# Designing an antibody Fv against ribosomal protein uL24

The target was bacterial large ribosomal subunit protein uL24: MGMRIKKDDTVKVISGEYKGKIGKVLKTLPKEGKVIIEGVNFTKRHQRPTNQYREGGIIEREAPIYACKVMVVCPNCDKPTRVGHKKLESGEKVRVCKKCGEIIDKV

The starting Fv, numbered sequentially along each chain, was: VH: EVKLEESGGGLVQPGGSMKLSCAASGFTFSEVEMDWVRQSPEKGLEWVAEIDDKEMGYAIHYAESVKGRFTVSRDDSKSSVYLQMNSLRAEDTGIYYCSGRSGYYWGQGTLVTVSA VL: QVVLTQSPGIMSASPGEKVTITCSASSSIRTLYWFQQKPGTSPKLWIYSVSKLASGVPARFRGSGSGTSYSLTISRMEAEDAATYYCQQPSETLSTFGGGTKLEIK

Predicted structure:
């Protein structure tokens, strides 16, 4: 899996049940090709009693969705975009927005 | 050098129709989202329509003021974007600009005058 | 749809004066562009992503803001800065412009 989508990116779901939803990436799962997006794909899971959650019960959490179903929303132009890459003079590789041409990552 | 050149403007009566064209060069047109933006003394700059690139399925959006009367289209083989304007009104009068790449590219505009 | 309200509509400044133009959004937005336009010419992208200067824009220009409140500042007015400035919210759908601020030289 490449570095197309990173934690804390804003992404838009472009296909499937959640098409049109926009949210922040909470976690990436590179080996599975999946991401967890804030506010998207809630599922129920059993929370066993613990010191922190003494009663336990059923809670809802965001479950993974396939990364191929989402696009990065560019922080510069605010549009869903493909990402390219370029190498800075420092040697660091950064993502660039293919719509506006600007760097997406903090440098 | 990037160039956008609008054409097709002129004088038209209320209720009439007109088709604007924008020819592009100097960039990979099929990878660039294109917009129509108009300008009048009364309203300043006003976004009219957008048509996205091939990867985004040529998704189209219109300003509420033109929805149902205007149709945007593109032909990537001719590096051109078009605006078909029907049921024209006096308030549609203005300079129509072709714009692209999120506002980095602008043409010089073509004047549309809707008047009896 | 987001409404952008620019203030003032028209202003004058003497050479060397600090100029501030504001743009208020009706709801929170993630980014904002500024365009400069001189009579008889098309708009030019001037500031993008709130605070980043487009190529060739003098360093005396500065963009700032977040949420619903944004500004363009010129640290020292020059005659060539006389123009109309428009803010724009460049969202994927329903992009909107402010009403413009005409900046004149005294």
């Amino acid at each position: 899996m490449g570095m197309r989508i990173k934690k804390d990116d804003t992404v838009k779901v472009i296909s499937g049940e959640y098409k049109g939803k926009i949210g922040k990436v909470l976690k990436t799962l590179p080996k599975e090709g999946k991401v967890i997006i804030e506010g998207v794909n809630f599922t129920k899971r059993h929370q066993r009693p613990t010191n922190q959650y003494r009663e336990g019960g059923i809670i809802e959490r965001e479950a993974p969705i396939y990364a191929c179903k989402v696009m990065v929303v560019c922080p510069n132009c605010d549009k869903p975009t493909r990402v390219g890459h370029k190498k800075l003079e420092s040697g660091e590789k950064v993502r660039v927005c293919k719509k506006c041409g600007e760097i997406i990552d903090k440098v | 050098e990037v160039k956008l050149e609008e054409s097709g403007g002129g004088l038209v009566q209320p209720g009439g129709s007109m088709k604007l064209s924008c020819a592009a060069s100097g960039f990979t047109f099929s990878e660039v989202e294109m917009d129509w933006v108009r300008q009048s003394p009364e309203k300043g700059l006003e976004w009219v329509a957008e048509i996205d690139d091939k990867e985004m399925g040529y998704a189209i959006h219109y300003a509420e003021s033109v929805k149902g009367r205007f149709t945007v289209s593109r032909d990537d083989s001719k590096s051109s974007v078009y605006l078909q304007m029907n049921s024209l009104r006096a308030e549609d009068t203005g300079i129509y600009y072709c714009s692209g790449r999120s506002g980095y590219y602008w043409g010089q505009g073509t004047l549309v005058t809707v008047s009896a | 749809q987001v409404v952008l309200t620019q203030s003032p509509g028209i202003m004058s400044a003497s050479p060397g004066e600090k100029v501030t133009i504001t743009c208020s959004a009706s709801s929170s937005i993630r980014t904002l562009y500024w365009f400069q336009q001189k009579p008889g010419t098309s708009p030019k992208l001037w500031i993008y992503s709130v605070s980043k200067l487009a190529s060739g824009v003098p360093a005396r220009f500065r963009g700032s803001g977040s949420g619903t409140s944004y500004s363009l500042t010129i640290s020292r007015m020059e005659a060539e800065d006389a123009a109309t400035y428009y803010c724009q919210q460049p969202s994927e759908t329903l992009s909107t412009f402010g009403g413009g601020t005409k900046l004149e030289i005294k």

All structures and binding outcomes here were computed, not measured.

## Around target N76 and E102

Trial 1 combined heavy-chain S102Y with light-chain Y48H. The serine had grazed target C77, K79 and C100, while the tyrosine had hydrogen-bonded to and packed against target E102. The result was a steep decline in predicted binding. No reliable pose emerged, so the starting design remained the parent and neither mutation could be singled out.

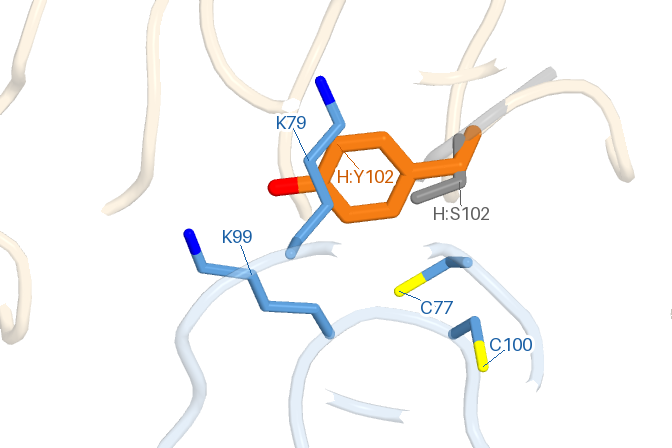
Heavy-chain S102Y beside target C77, K79, K99 and C100, with the old side chain gray, the new one orange and target residues blue. The close-ups each come from a single predicted structure, whose polar contacts are dashed; the discussion ignores those that don't recur across predictions.

Trial 2 made heavy-chain M56D, where methionine had rested on target M71, and light-chain Y48R, replacing that same partner of target E102. Predicted affinity increased, and this variant became the parent. Heavy-chain D56 formed a salt bridge with target K99. Light-chain R48 formed one with target E102 and hydrogen-bonded to target N76. Both mutations placed a charge near its opposite, which probably helped.

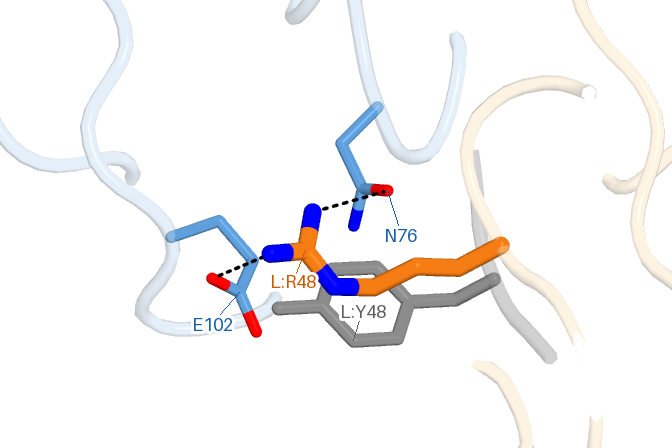
Light-chain Y48R beside target N76 and E102.

Trial 3 tried heavy-chain D56S and Y104E. The aspartate had paired with target K99, and the tyrosine had hydrogen-bonded to target N76 and E102 while packing on the latter. This binder was predicted to underperform the parent by a wide margin. Serine only brushed target K99, and glutamate found no steady partner. Losing a salt bridge and bringing an acid near target E102 were both plausible costs.

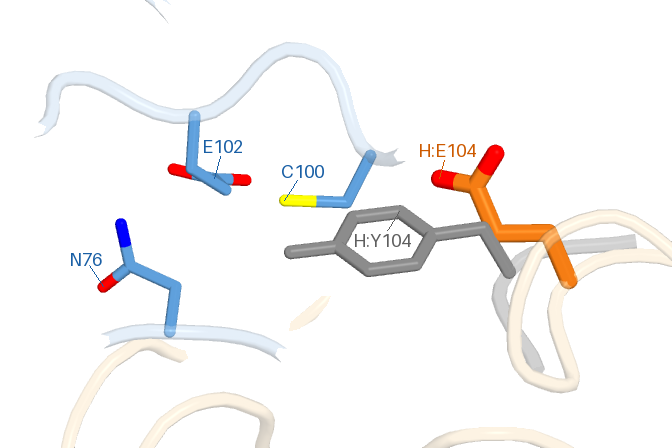
Heavy-chain Y104E beside target N76, C100 and E102.

## The target's N76–P80 loop and its neighbors

Trial 4 paired light-chain Y33G and S91N. The tyrosine had packed against and hydrogen-bonded to target N76, whereas the serine had lightly touched target C77, D78 and K79. Predicted binding moved downward. Glycine held no lasting contact, and asparagine merely skimmed target D78. Removing the ring probably left this loop less supported.

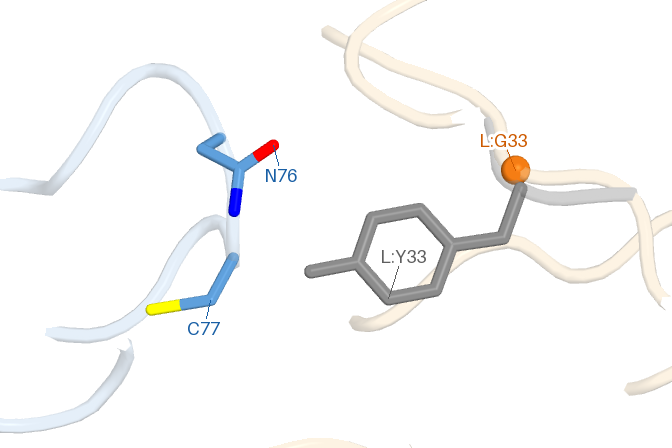
Light-chain Y33G beside target N76 and C77.

Trial 5 introduced light-chain R48Y and P90F, replacing the arginine that linked target N76 and E102 and a proline lying against target C77. Modelled binding fell sharply, with no trustworthy pose. Tyrosine could not keep the salt bridge, and phenylalanine may have crowded the proline's site.

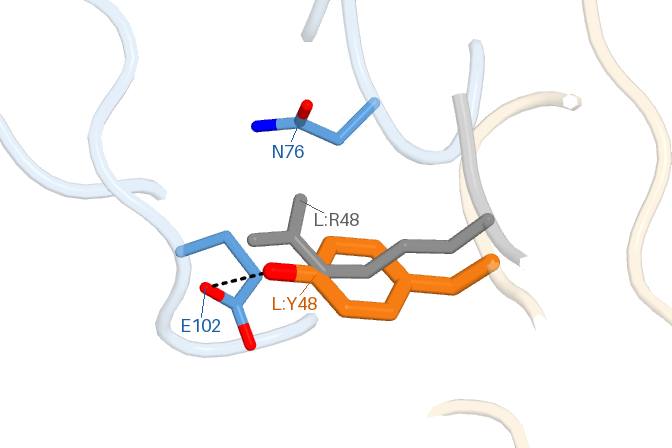
Light-chain R48Y near target N76 and E102.

Trial 6 again put light-chain R48Y beside target N76 and E102, now with heavy-chain R101G. That arginine had packed on target C100 and hydrogen-bonded to its backbone. Predicted affinity decreased greatly, and the pose was again uncertain. Because light-chain Y48 had supported a pose in the starting design, the reversion alone seemed an incomplete explanation here and in trial 5.

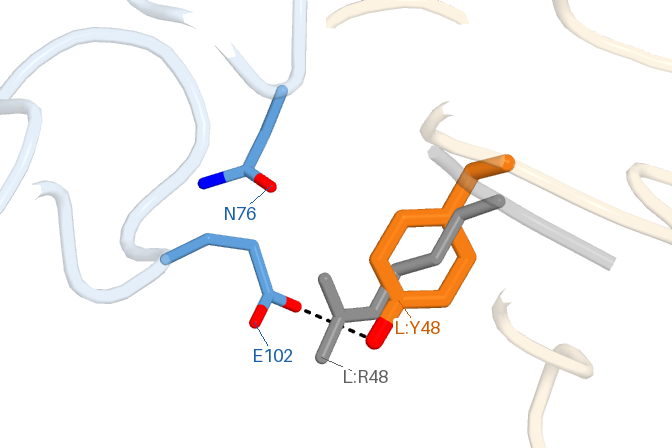
Light-chain R48Y shown with target N76 and E102.

Trial 7 combined heavy-chain S102T and light-chain E92D. The serine had barely reached target C77, K79 and C100, and the glutamate had packed on target P80. The variant outperformed the parent in the predictions and replaced it. Threonine packed against target C77, K79 and K99, while aspartate kept target P80 and made a salt bridge with target K12. An extra methyl group may have filled space, and the shorter acid may have been better placed.

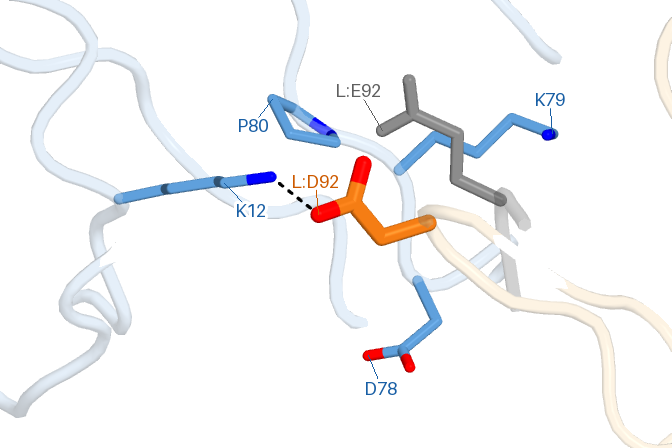
Light-chain E92D beside target K12, D78, K79 and P80.

Trial 8 made light-chain Y33I and R48N. The tyrosine had packed on target N76 and C77, hydrogen-bonding to the former, and the arginine had lain against target N76 and paired with target E102. The direction of predicted binding was steeply downward. Both replacements made only glancing contact, probably because they were too short, and asparagine also lacked the charge.

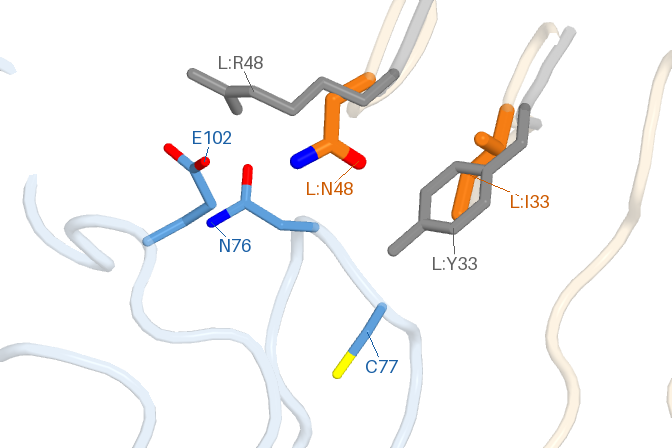
Light-chain R48N and Y33I beside target N76, C77 and E102.

Trial 9 tried heavy-chain T102R, at the threonine touching target C77, K79 and K99, with light-chain Y33F, removing the hydroxyl bonded to target N76. Predicted binding improved, and both mutations were carried forward. Arginine extended the packing to target C100 and hydrogen-bonded to the backbone of target C77. Phenylalanine still covered target N76 and C77, suggesting that the ring mattered more than its hydroxyl. The arginine sat near positively charged target K79, but new salt bridges from heavy-chain D52 to that lysine and from heavy-chain D53 to target K99 may have offset the repulsion.

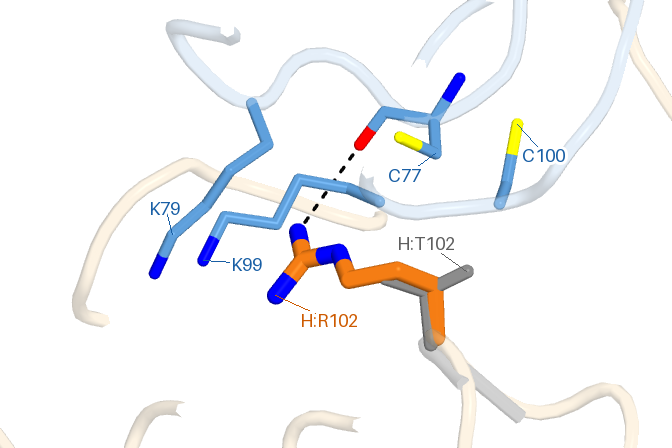
Heavy-chain T102R beside target C77, K79, K99 and C100.

## The target's basic patch and nearby loops

Trial 10 introduced heavy-chain E50W and Y104I. The glutamate had paired with target K79, and the tyrosine had hydrogen-bonded to target N76 and E102 and packed on target C100 and E102. Predicted affinity dropped substantially. Tryptophan lay against the lysine without balancing its charge, and isoleucine scarcely reached target C100. Lost polar contacts at both sites were the likely cause.

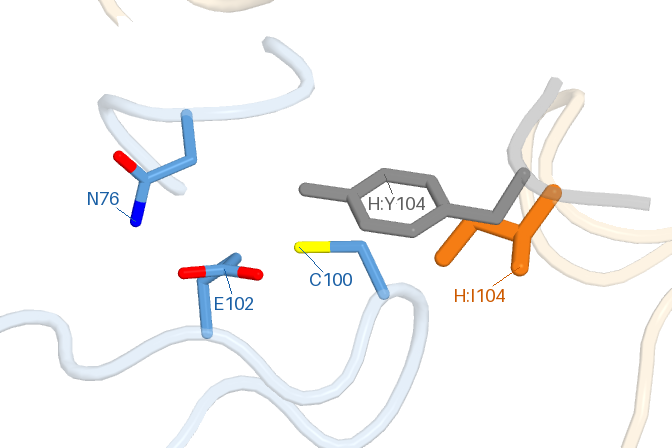
Heavy-chain Y104I beside target N76, C100 and E102.

Trial 11 combined heavy-chain D56Q with light-chain T31R. The aspartate had bridged target R82 and K99, and the threonine had hydrogen-bonded to the backbone of target P75 and N76 while packing on target D78. This binder fell far short of the parent in modelled binding. No dependable pose was found, though glutamine's neutrality or arginine's bulk so close to the backbone could have contributed.

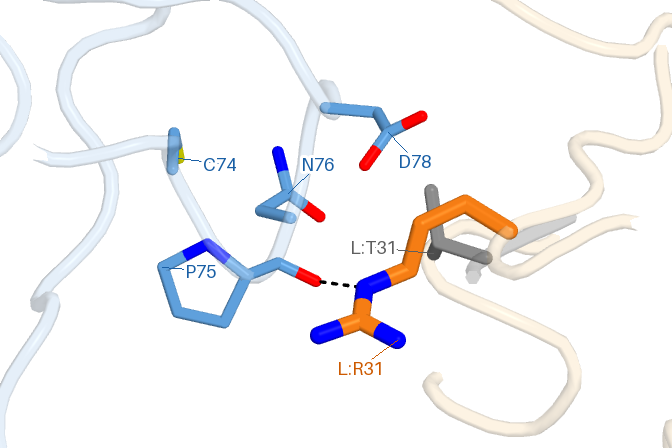
Light-chain T31R beside target C74, P75, N76 and D78.

Trial 12 made heavy-chain D52L and Y104H, replacing an acid paired with target K79 and K99 and the tyrosine spanning target N76, C100 and E102. Predicted binding went down markedly. Leucine only grazed target K79, and histidine only grazed target C100. Like glutamate and isoleucine before it, histidine apparently could not match the tyrosine's reach, although each came with a second mutation.

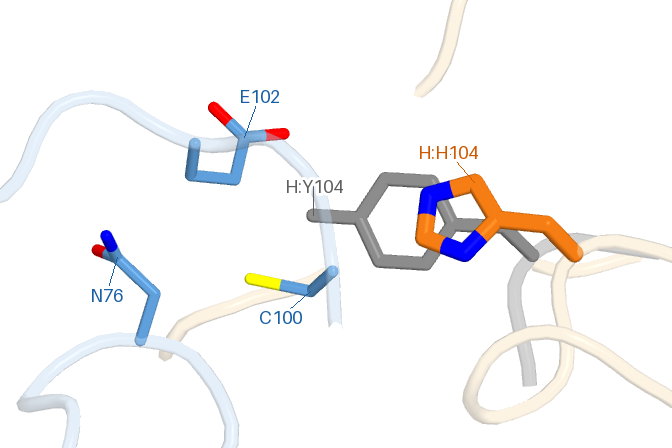
Heavy-chain Y104H beside target N76, C100 and E102.

## Around target D78 and C100

Trial 13 paired light-chain R30I and F33Y. The arginine had packed and formed a salt bridge with target D78, and the phenylalanine had covered target N76 and C77. A large decline in predicted binding followed, without a credible pose. Earlier parents had accommodated light-chain Y33, so the lost salt bridge was the stronger suspect.

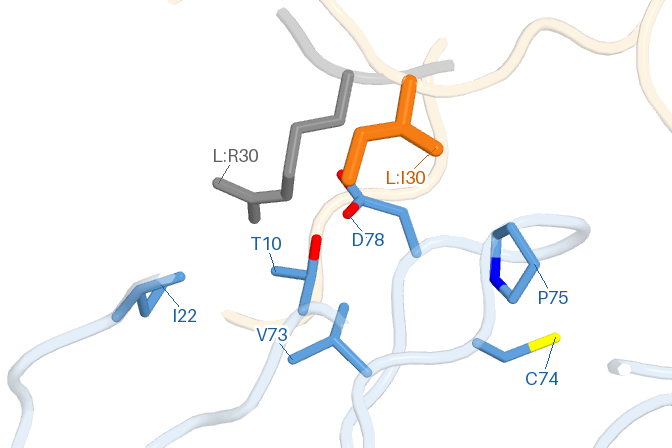
Light-chain R30I beside target T10, I22, V73, C74, P75 and D78.

Trial 14 tried heavy-chain R102P and light-chain S49N. The arginine had lain across target C77, K79, K99 and C100, and the serine had hydrogen-bonded to target N76. Computed affinity decreased. Proline packed only on target K79, and asparagine touched target N76 without the hydrogen bond. The heavy-chain D52 and D53 salt bridges gained in trial 9 also vanished, suggesting that they had depended on the local geometry.

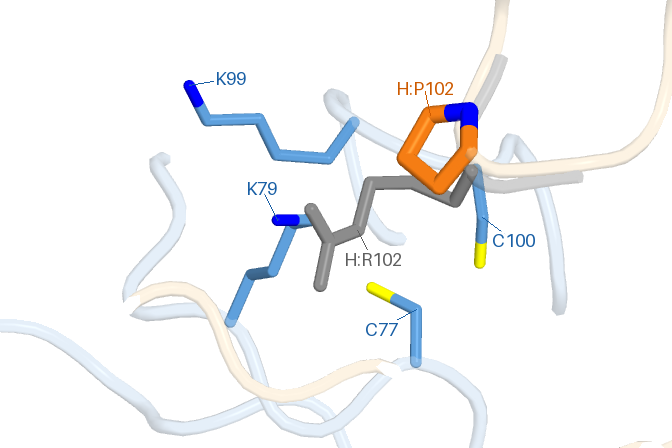
Heavy-chain R102P beside target C77, K79, K99 and C100.

Trial 15 made heavy-chain R101K and light-chain R30K, at arginines that had packed on target C100 and paired with target D78, respectively. The binder was predicted to underperform the parent severely. Heavy-chain K101 retained its packing, but light-chain K30 lost target D78 and just brushed target T10. Charge alone seemed insufficient, perhaps because that salt bridge needed arginine's longer reach and broad, flat tip.

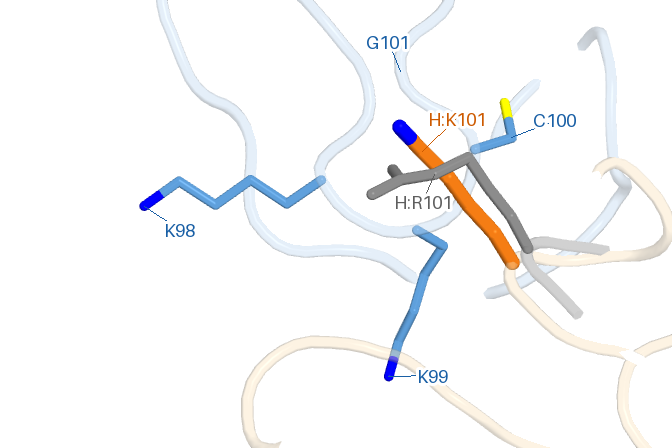
Heavy-chain R101K beside target K98, K99, C100 and G101.

## The whole interface

The best design came from trial 9 and carried heavy-chain M56D and S102R with light-chain Y33F, Y48R and E92D. It had a confidently modelled interface and was predicted to bind far better than the start.

Its sequences were: VH: EVKLEESGGGLVQPGGSMKLSCAASGFTFSEVEMDWVRQSPEKGLEWVAEIDDKEDGYAIHYAESVKGRFTVSRDDSKSSVYLQMNSLRAEDTGIYYCSGRRGYYWGQGTLVTVSA VL: QVVLTQSPGIMSASPGEKVTITCSASSSIRTLFWFQQKPGTSPKLWIRSVSKLASGVPARFRGSGSGTSYSLTISRMEAEDAATYYCQQPSDTLSTFGGGTKLEIK

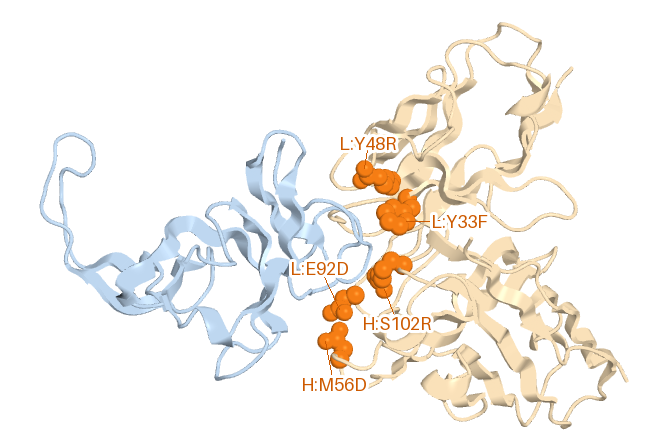
The final complex, with the target pale blue, the binder pale orange and side chains that differ from the start as orange spheres.

The predictions favored acids facing the target's basic residues: heavy-chain E33, E50, D52, D53, E55 and D56 around target K79, R82 and K99, and light-chain D92 at target K12 and K79. They favored arginine at light-chain positions 30 and 48, opposite target D78 and E102, and at heavy-chain positions 101 and 102, against target C100 and C77.

Around target N76, they favored an aromatic ring at light-chain 33, tyrosine at heavy-chain 104, and small hydrogen-bonding residues at light-chain 31 and 49, with light-chain P90 against neighboring target C77. They argued against neutralizing the acids, stripping those rings or assuming lysine could replace arginine. Since mutations always came in pairs, each single-position preference remained an inference.